The starting design is a 78-residue helical minibinder modelled against ribosome-binding factor A from Stutzerimonas stutzeri.

Target sequence: MAKEFSRTQRIGDQMQRELALLIQREIKDPRLGLITITAVDVSRDLSHAKIFITIMGQDDDQEAIKGNLRILNDAAGFLRMQLGKSMKLRTVPQLHFNYDASIRRGVELSSLIERAVAEDRKHSDERGE

Starting design: PISFLDFLLEQVQSPEPNKKAIFSYFEEMGFTLRALKIYIKYLKEEIKEFGRSSLAQRYKIILEITKEYFKILKKELQ

Predicted complex (target, then binder):
Amino acid sequence: MAKEFSRTQRIGDQMQRELALLIQREIKDPRLGLITITAVDVSRDLSHAKIFITIMGQDDDQEAIKGNLRILNDAAGFLRMQLGKSMKLRTVPQLHFNYDASIRRGVELSSLIERAVAEDRKHSDERGE
Amino acid sequence: PISFLDFLLEQVQSPEPNKKAIFSYFEEMGFTLRALKIYIKYLKEEIKEFGRSSLAQRYKIILEITKEYFKILKKELQ
Repeated sequence: MAKEFSRTQRIGDQMQRELALLIQREIKDPRLGLITITAVDVSRDLSHAKIFITIMGQDDDQEAIKGNLRILNDAAGFLRMQLGKSMKLRTVPQLHFNYDASIRRGVELSSLIERAVAEDRKHSDERGE
Repeated sequence: PISFLDFLLEQVQSPEPNKKAIFSYFEEMGFTLRALKIYIKYLKEEIKEFGRSSLAQRYKIILEITKEYFKILKKELQ
């Protein structure tokens, strides 16, 4: 049945919503930027979760990214406790915050695709097409 | 600024993916078989990166649609 696969996804989706609220309300560090949670990957045994984030206006600043991640990972135990209360779970996954680098990878991909299309057009033109 | 990747993710966020919009985009942008192979490889890596998340599921939907377009285009070029 697809219920086990759906259960970890459902838990991850709820964690995404709850963590977004908890971070906004509970983390008072003025160095923390505007965090967006883009994905939550919960392990099959529910022992840990990867929390992927982006940071508004700071996604091209490696030192800012490291600083934001340090703040969030230092607060992971506190956030896990609060999440247990809000989700009414007896066992909450351990939280690991990771930067979502897909924006940068997407920019690199777009350039690669544009170059490939242009090169294919050139080779067609050179052969008389 | 919205990349074409954000556009594609928006087309699969609902219960019914907008396959027609994705096909039209590939056609209008002139995606070749080689460019589609590059994109398929990228999608497979993003699916691995995001694991069991809802985001990975959206990438899986895009991957299947992209593979379908690749097969159609390959057949047309034979």

Binder residues F4, L5, F31, I38, Y39 and Y42 lie along a target helix with a nonpolar stretch at L109, L112 and I113. Salt bridges flank this stretch, joining binder E46 to target R105 and binder R34 to target D120. Binder E49, F50, R52 and L55 meet the target's strands, and binder S54 hydrogen-bonds to target Q9 and D13. All structures and changes in binding described here are computed rather than measured.

## Design 1

If R is changed to K at binder position 52 and S to P at position 54, predicted binding falls sharply. R52 makes a backbone hydrogen bond to target D41, and S54 bonds to target Q9 and D13; the variant cannot be placed reliably. Losing the serine hydroxyl may matter, but the edits are not separated. The starting design remains the current lead.

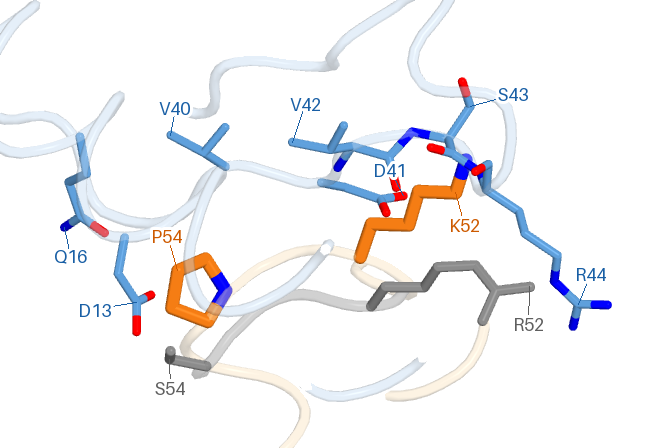
R to K at 52 and S to P at 54, overlaid on the earlier pose, with old side chains gray, new ones orange and target residues, including D13, D41 and R44, blue. These views use one predicted model apiece and draw its polar contacts as dashes; the discussion ignores those that don't recur across predictions.

## Design 2

For Y to H at position 42, the prediction is enhanced binding. Both rings rest against target R105 and L109, so the contacts do not explain the gain, although the smaller ring may fit more comfortably. This design becomes the current lead.

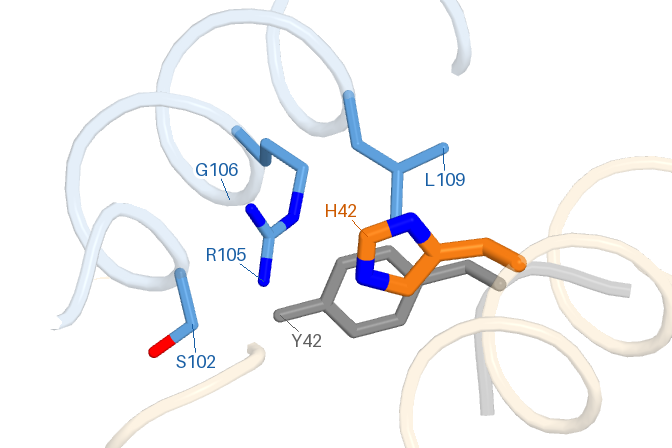
Y to H at 42, beside target R105 and L109.

## Design 3

Given F to Y at position 4 and I to Y at position 38, binding is expected to be greatly diminished. F4 lies against target L109, S110 and I113, and I38 against target L112. The variant has no dependable pose, perhaps because this largely nonpolar surface accommodates added bulk and hydroxyl groups poorly. Neither edit is kept.

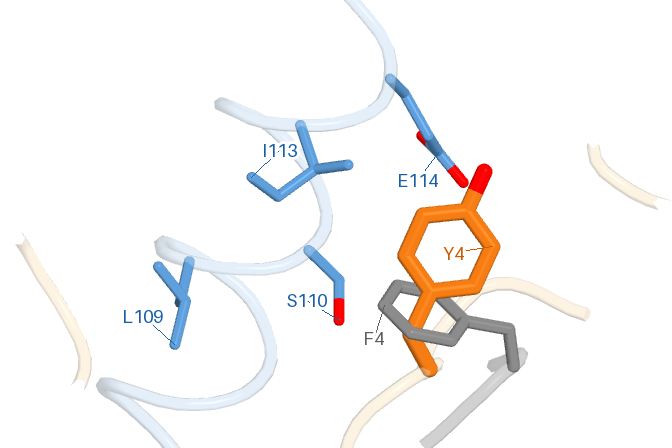
F to Y at 4, beside target L109, S110 and I113.

## Design 4

E to I at position 49 seems to hurt predicted binding badly. Glutamate sits against target F52, whereas isoleucine only grazes target F52 and R105, and binder I38 loses its contact with target L112. A negative charge may be useful this close to target R105. E49 stays.

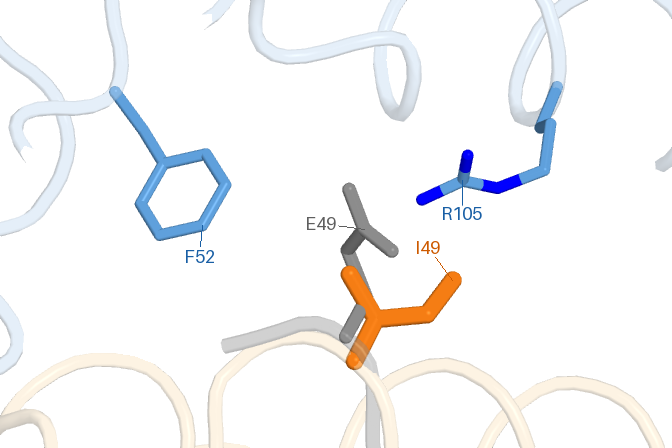
E to I at 49, beside target F52 and R105.

## Design 5

The design with E to Y at position 46 and Q to S at position 57 is predicted to bind far less avidly than the current lead. No reliable complex emerges. E46 forms a salt bridge with target R105 while Q57 merely brushes target Q9, so the lost charge is the likelier cause. Both edits are dropped.

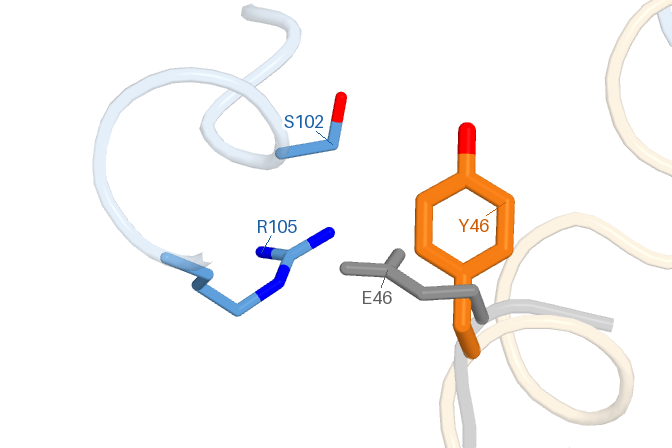
E to Y at 46, overlaid on the earlier pose near target S102 and R105.

## Design 6

If L is changed to G at position 5 and F to M at position 31, predicted binding goes up. In the current lead, L5 hardly reaches target G106; glycine instead makes a backbone hydrogen bond to target S110, possibly because removing the side chain allows a closer approach. M31 covers target I113, as F31 does. Neither edit can be credited alone, and both pass into the new lead.

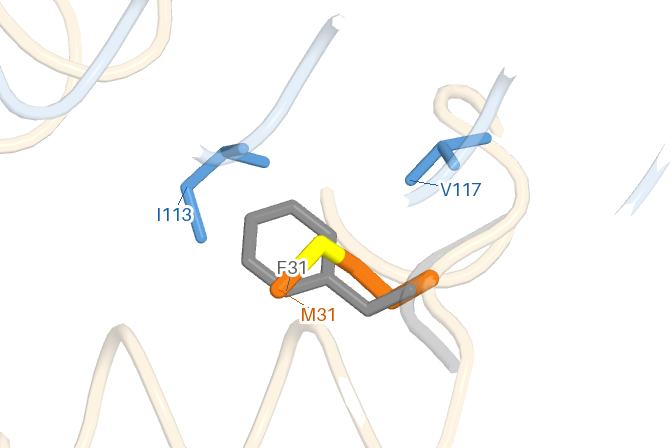
F to M at 31, beside target I113 and V117.

## Design 7

For Y to L at position 39 and R to N at position 52, the predicted call is enhanced binding. Y39 rests on target L109, while leucine only skims target L109 and I113. N52 keeps the backbone hydrogen bond to target D41, adds a bond to the backbone of target V42 and removes a positive charge beside target R44. Relief of that repulsion plausibly helps, though it is not isolated. Both edits are carried forward.

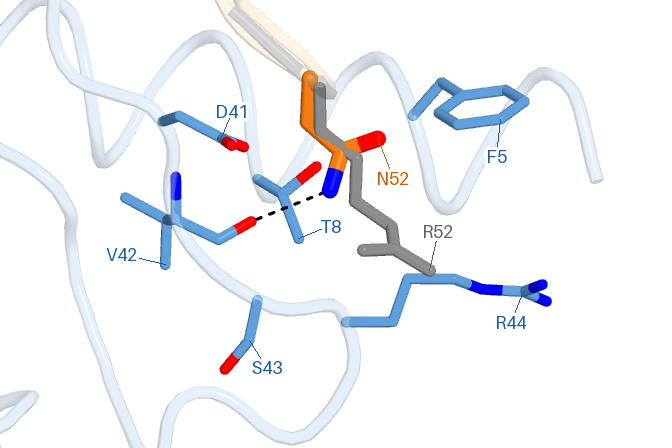
R to N at 52, beside target D41, V42 and R44.

## Design 8

Given G to P at position 5 and F to V at position 50, much weaker binding is expected. G5 bonds through its backbone to target S110, and F50 nestles against target F52, D100 and S102; the variant has no trustworthy placement. Proline constrains the backbone and lacks an amide hydrogen, and valine is much smaller than phenylalanine, so either could be responsible. The current lead stands.

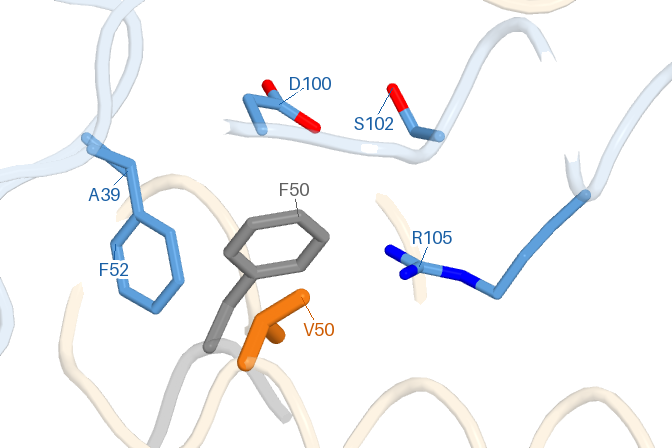
F to V at 50, overlaid on the earlier pose near target F52, D100 and S102.

## Design 9

I to V at position 38 with F to Q at position 50 appears to harm modelled binding severely. The edits shorten the side chain meeting target L112 and replace the ring on target F52 with a polar amide. The pose becomes uncertain, consistent with poorer nonpolar packing at either site. Neither edit is retained.

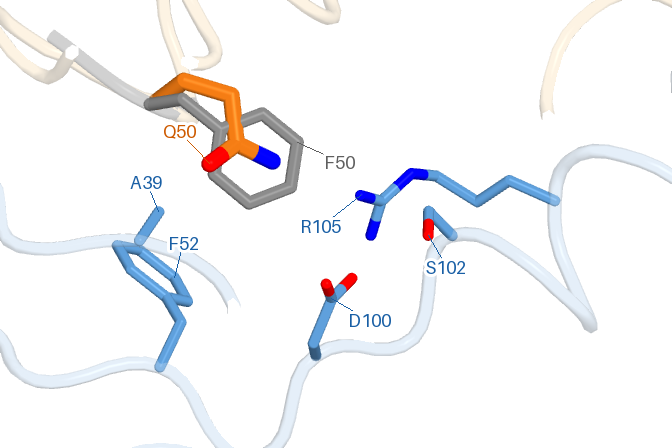
F to Q at 50, overlaid on the earlier pose near target F52, D100 and S102.

## Design 10

The design with F to I at position 50 should, by prediction, bind far less avidly than the current lead. This edit alone leaves no reliable pose. Hydrophobicity therefore seems insufficient here: a branched side chain probably cannot reproduce the fit of a flat ring against target F52, D100 and S102. F50 stays.

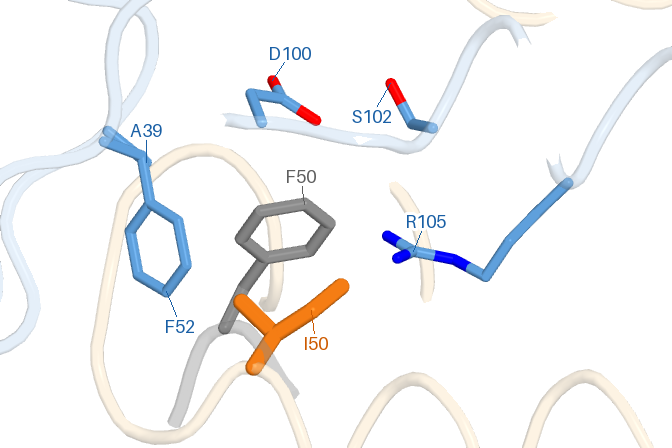
F to I at 50, overlaid on the earlier pose near target F52, D100 and S102.

## Design 11

If A is changed to S at position 35 and E to R at position 49, computed binding drops steeply. The binder adopts a different pose. A35 lightly touches target I113, A116 and V117, whereas S35 meets target D120. R49 loses the contact with target F52 and puts a positive charge near target R105, suggesting repulsion. Both edits are discarded.

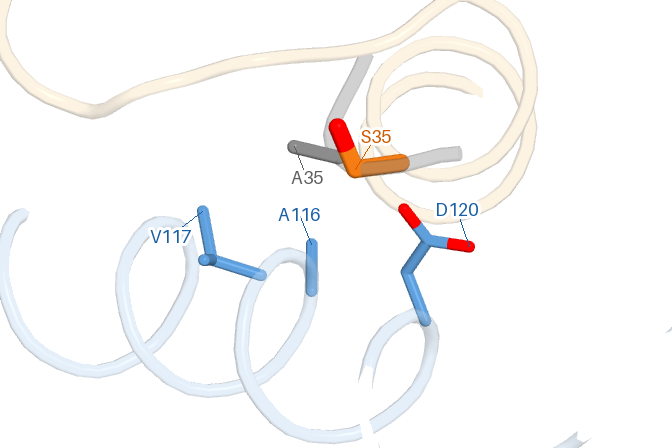
A to S at 35 near target A116, V117 and D120, with the old binder overlaid on the new pose.

## Design 12

For E to V at position 46 and N to Q at position 52, the prediction is greatly reduced binding. The variant cannot be positioned with confidence. Valine cannot form the salt bridge to target R105, and the longer glutamine may not match the hydrogen bond from N52 to the backbone of target V42. The current lead is unchanged.

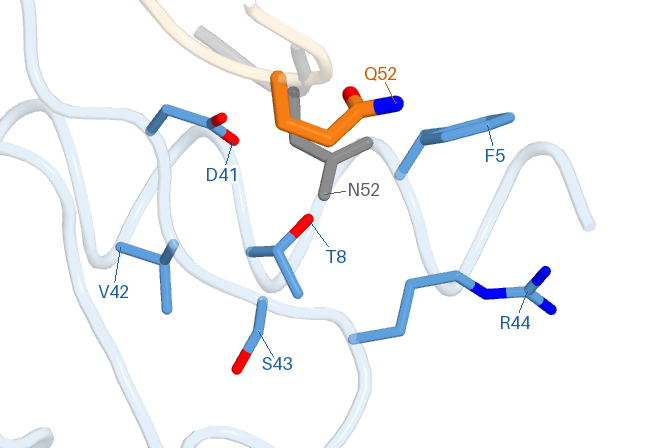
N to Q at 52, overlaid on the earlier pose near target D41, V42 and R44.

## Design 13

Given M to F at position 31 and R to K at position 34, binding is expected to be much poorer. No dependable pose results. Phenylalanine at 31 contacts target I113 in earlier leads, as methionine does now, so suspicion falls on position 34. R34 bonds to the backbone of target A116 and pairs with target E119 and D120, a network that lysine's single amino group may not sustain. Neither edit is kept.

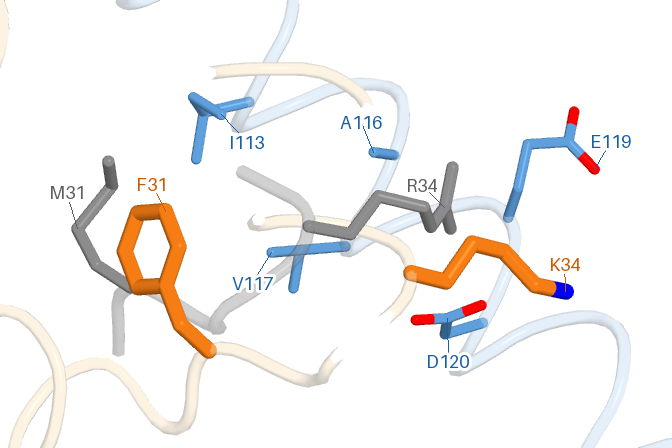
M to F at 31 and R to K at 34, beside target I113, A116, E119 and D120.

## Design 14

F to Y at position 50 seems to matter little for predicted binding. Tyrosine still lies against target F52 and D100, gives up packing with target S102 and gains hydrogen bonds to target D100 and R105. The ring appears to be the essential feature, with the new bonds perhaps only repaying the cost of burying a hydroxyl. The current lead keeps F50.

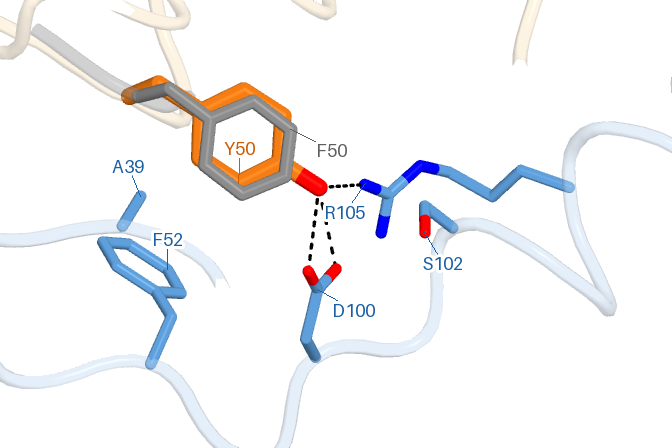
F to Y at 50, beside target F52, D100 and R105.

## Design 15

The design with I to F at position 38 and F to M at position 50 is predicted to bind much less avidly than the current lead. Its placement is unresolved. Phenylalanine may crowd target L112, where isoleucine fits, and methionine offers no ring to target F52. Both edits are dropped.

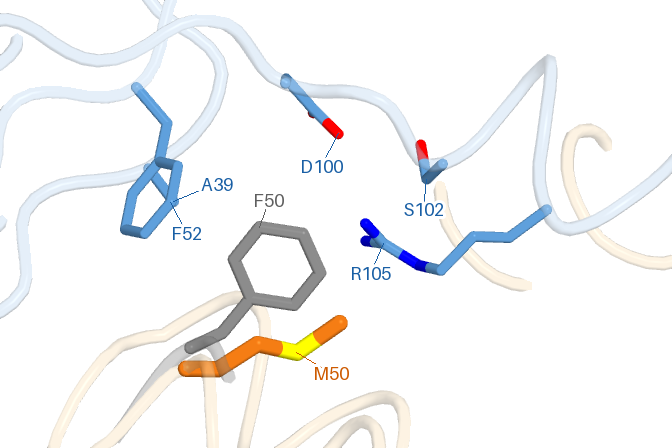
F to M at 50, overlaid on the earlier pose near target F52, D100 and S102.

## Design 16

If L is changed to R at position 39, predicted binding goes down sharply. Leucine sits at the edge of target L109 and I113. Arginine instead hydrogen-bonds to target Q9 and forms a salt bridge with target D13, in a different pose. A charge probably suits the original nonpolar site poorly, and the new bonds do not appear to compensate. L39 stays.

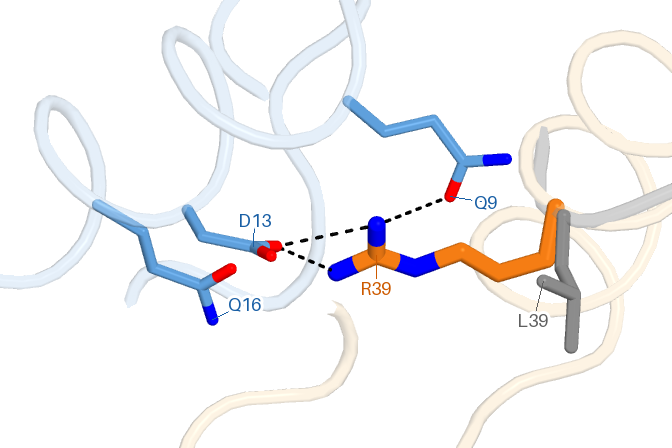
L to R at 39 near target Q9 and D13, with the old binder overlaid on the new pose.

## Design 17

For L to N at position 55, the prediction is essentially unaltered binding. Asparagine keeps leucine's contact with target A39 and adds a hydrogen bond to the backbone of target T38. Binder F50 and S53 also gain contacts, with target A39 and D41 respectively. Why these additions bring no clear benefit is not evident, and the edit is not adopted.

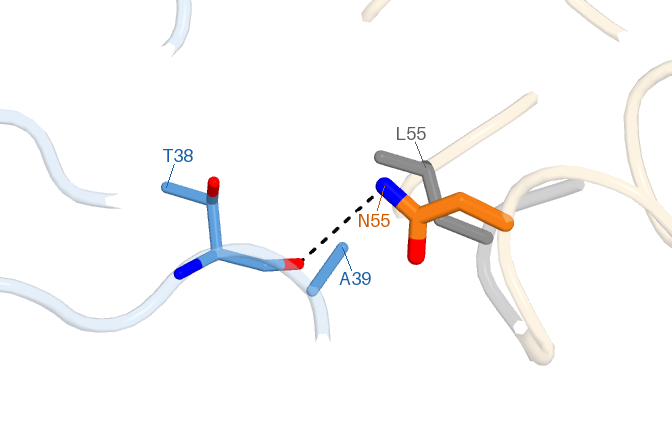
L to N at 55, beside target T38 and A39.

## Final design

The best design overall is design 7, which has a confidently modelled interface and is predicted to bind far better than the start. It carries L to G at position 5, F to M at 31, Y to L at 39, Y to H at 42 and R to N at 52.

Final sequence: PISFGDFLLEQVQSPEPNKKAIFSYFEEMGMTLRALKILIKHLKEEIKEFGNSSLAQRYKIILEITKEYFKILKKELQ

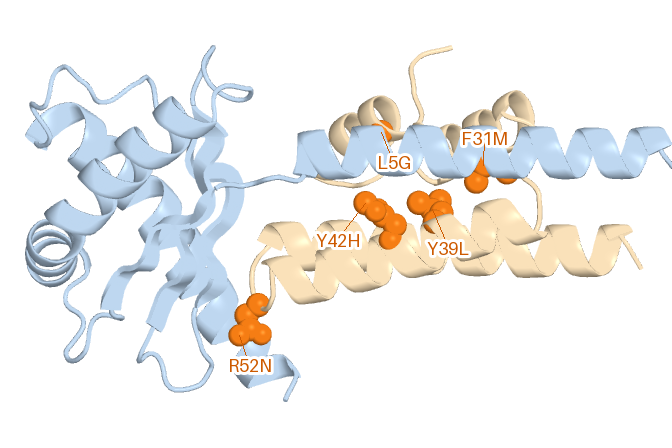
The final complex, with the target pale blue, the binder pale orange and side chains that differ from the start as orange spheres.

Along the target helix bearing L109, L112 and I113, the predictions favor nonpolar binder residues (F4, M31, I38 and L39), with histidine over tyrosine at 42 and glycine at 5 beside target S110. At either end, they favor complementary charges: binder E46 for target R105, and binder R34 for target E119 and D120. On the target's strands, they favor an aromatic ring, F or Y, at binder position 50, glutamate at 49 and the neutral amide of asparagine at 52, while 55 accepts L or N.

The clearest things to avoid, each shown by a single edit, are isoleucine at binder position 49 or 50 and arginine at 39. The preferences at 4, 5, 31, 34, 38, 46 and 52 rest on paired edits and are less certain, as is the case against proline at 54. Extra hydrogen bonds do not by themselves ensure better predicted binding.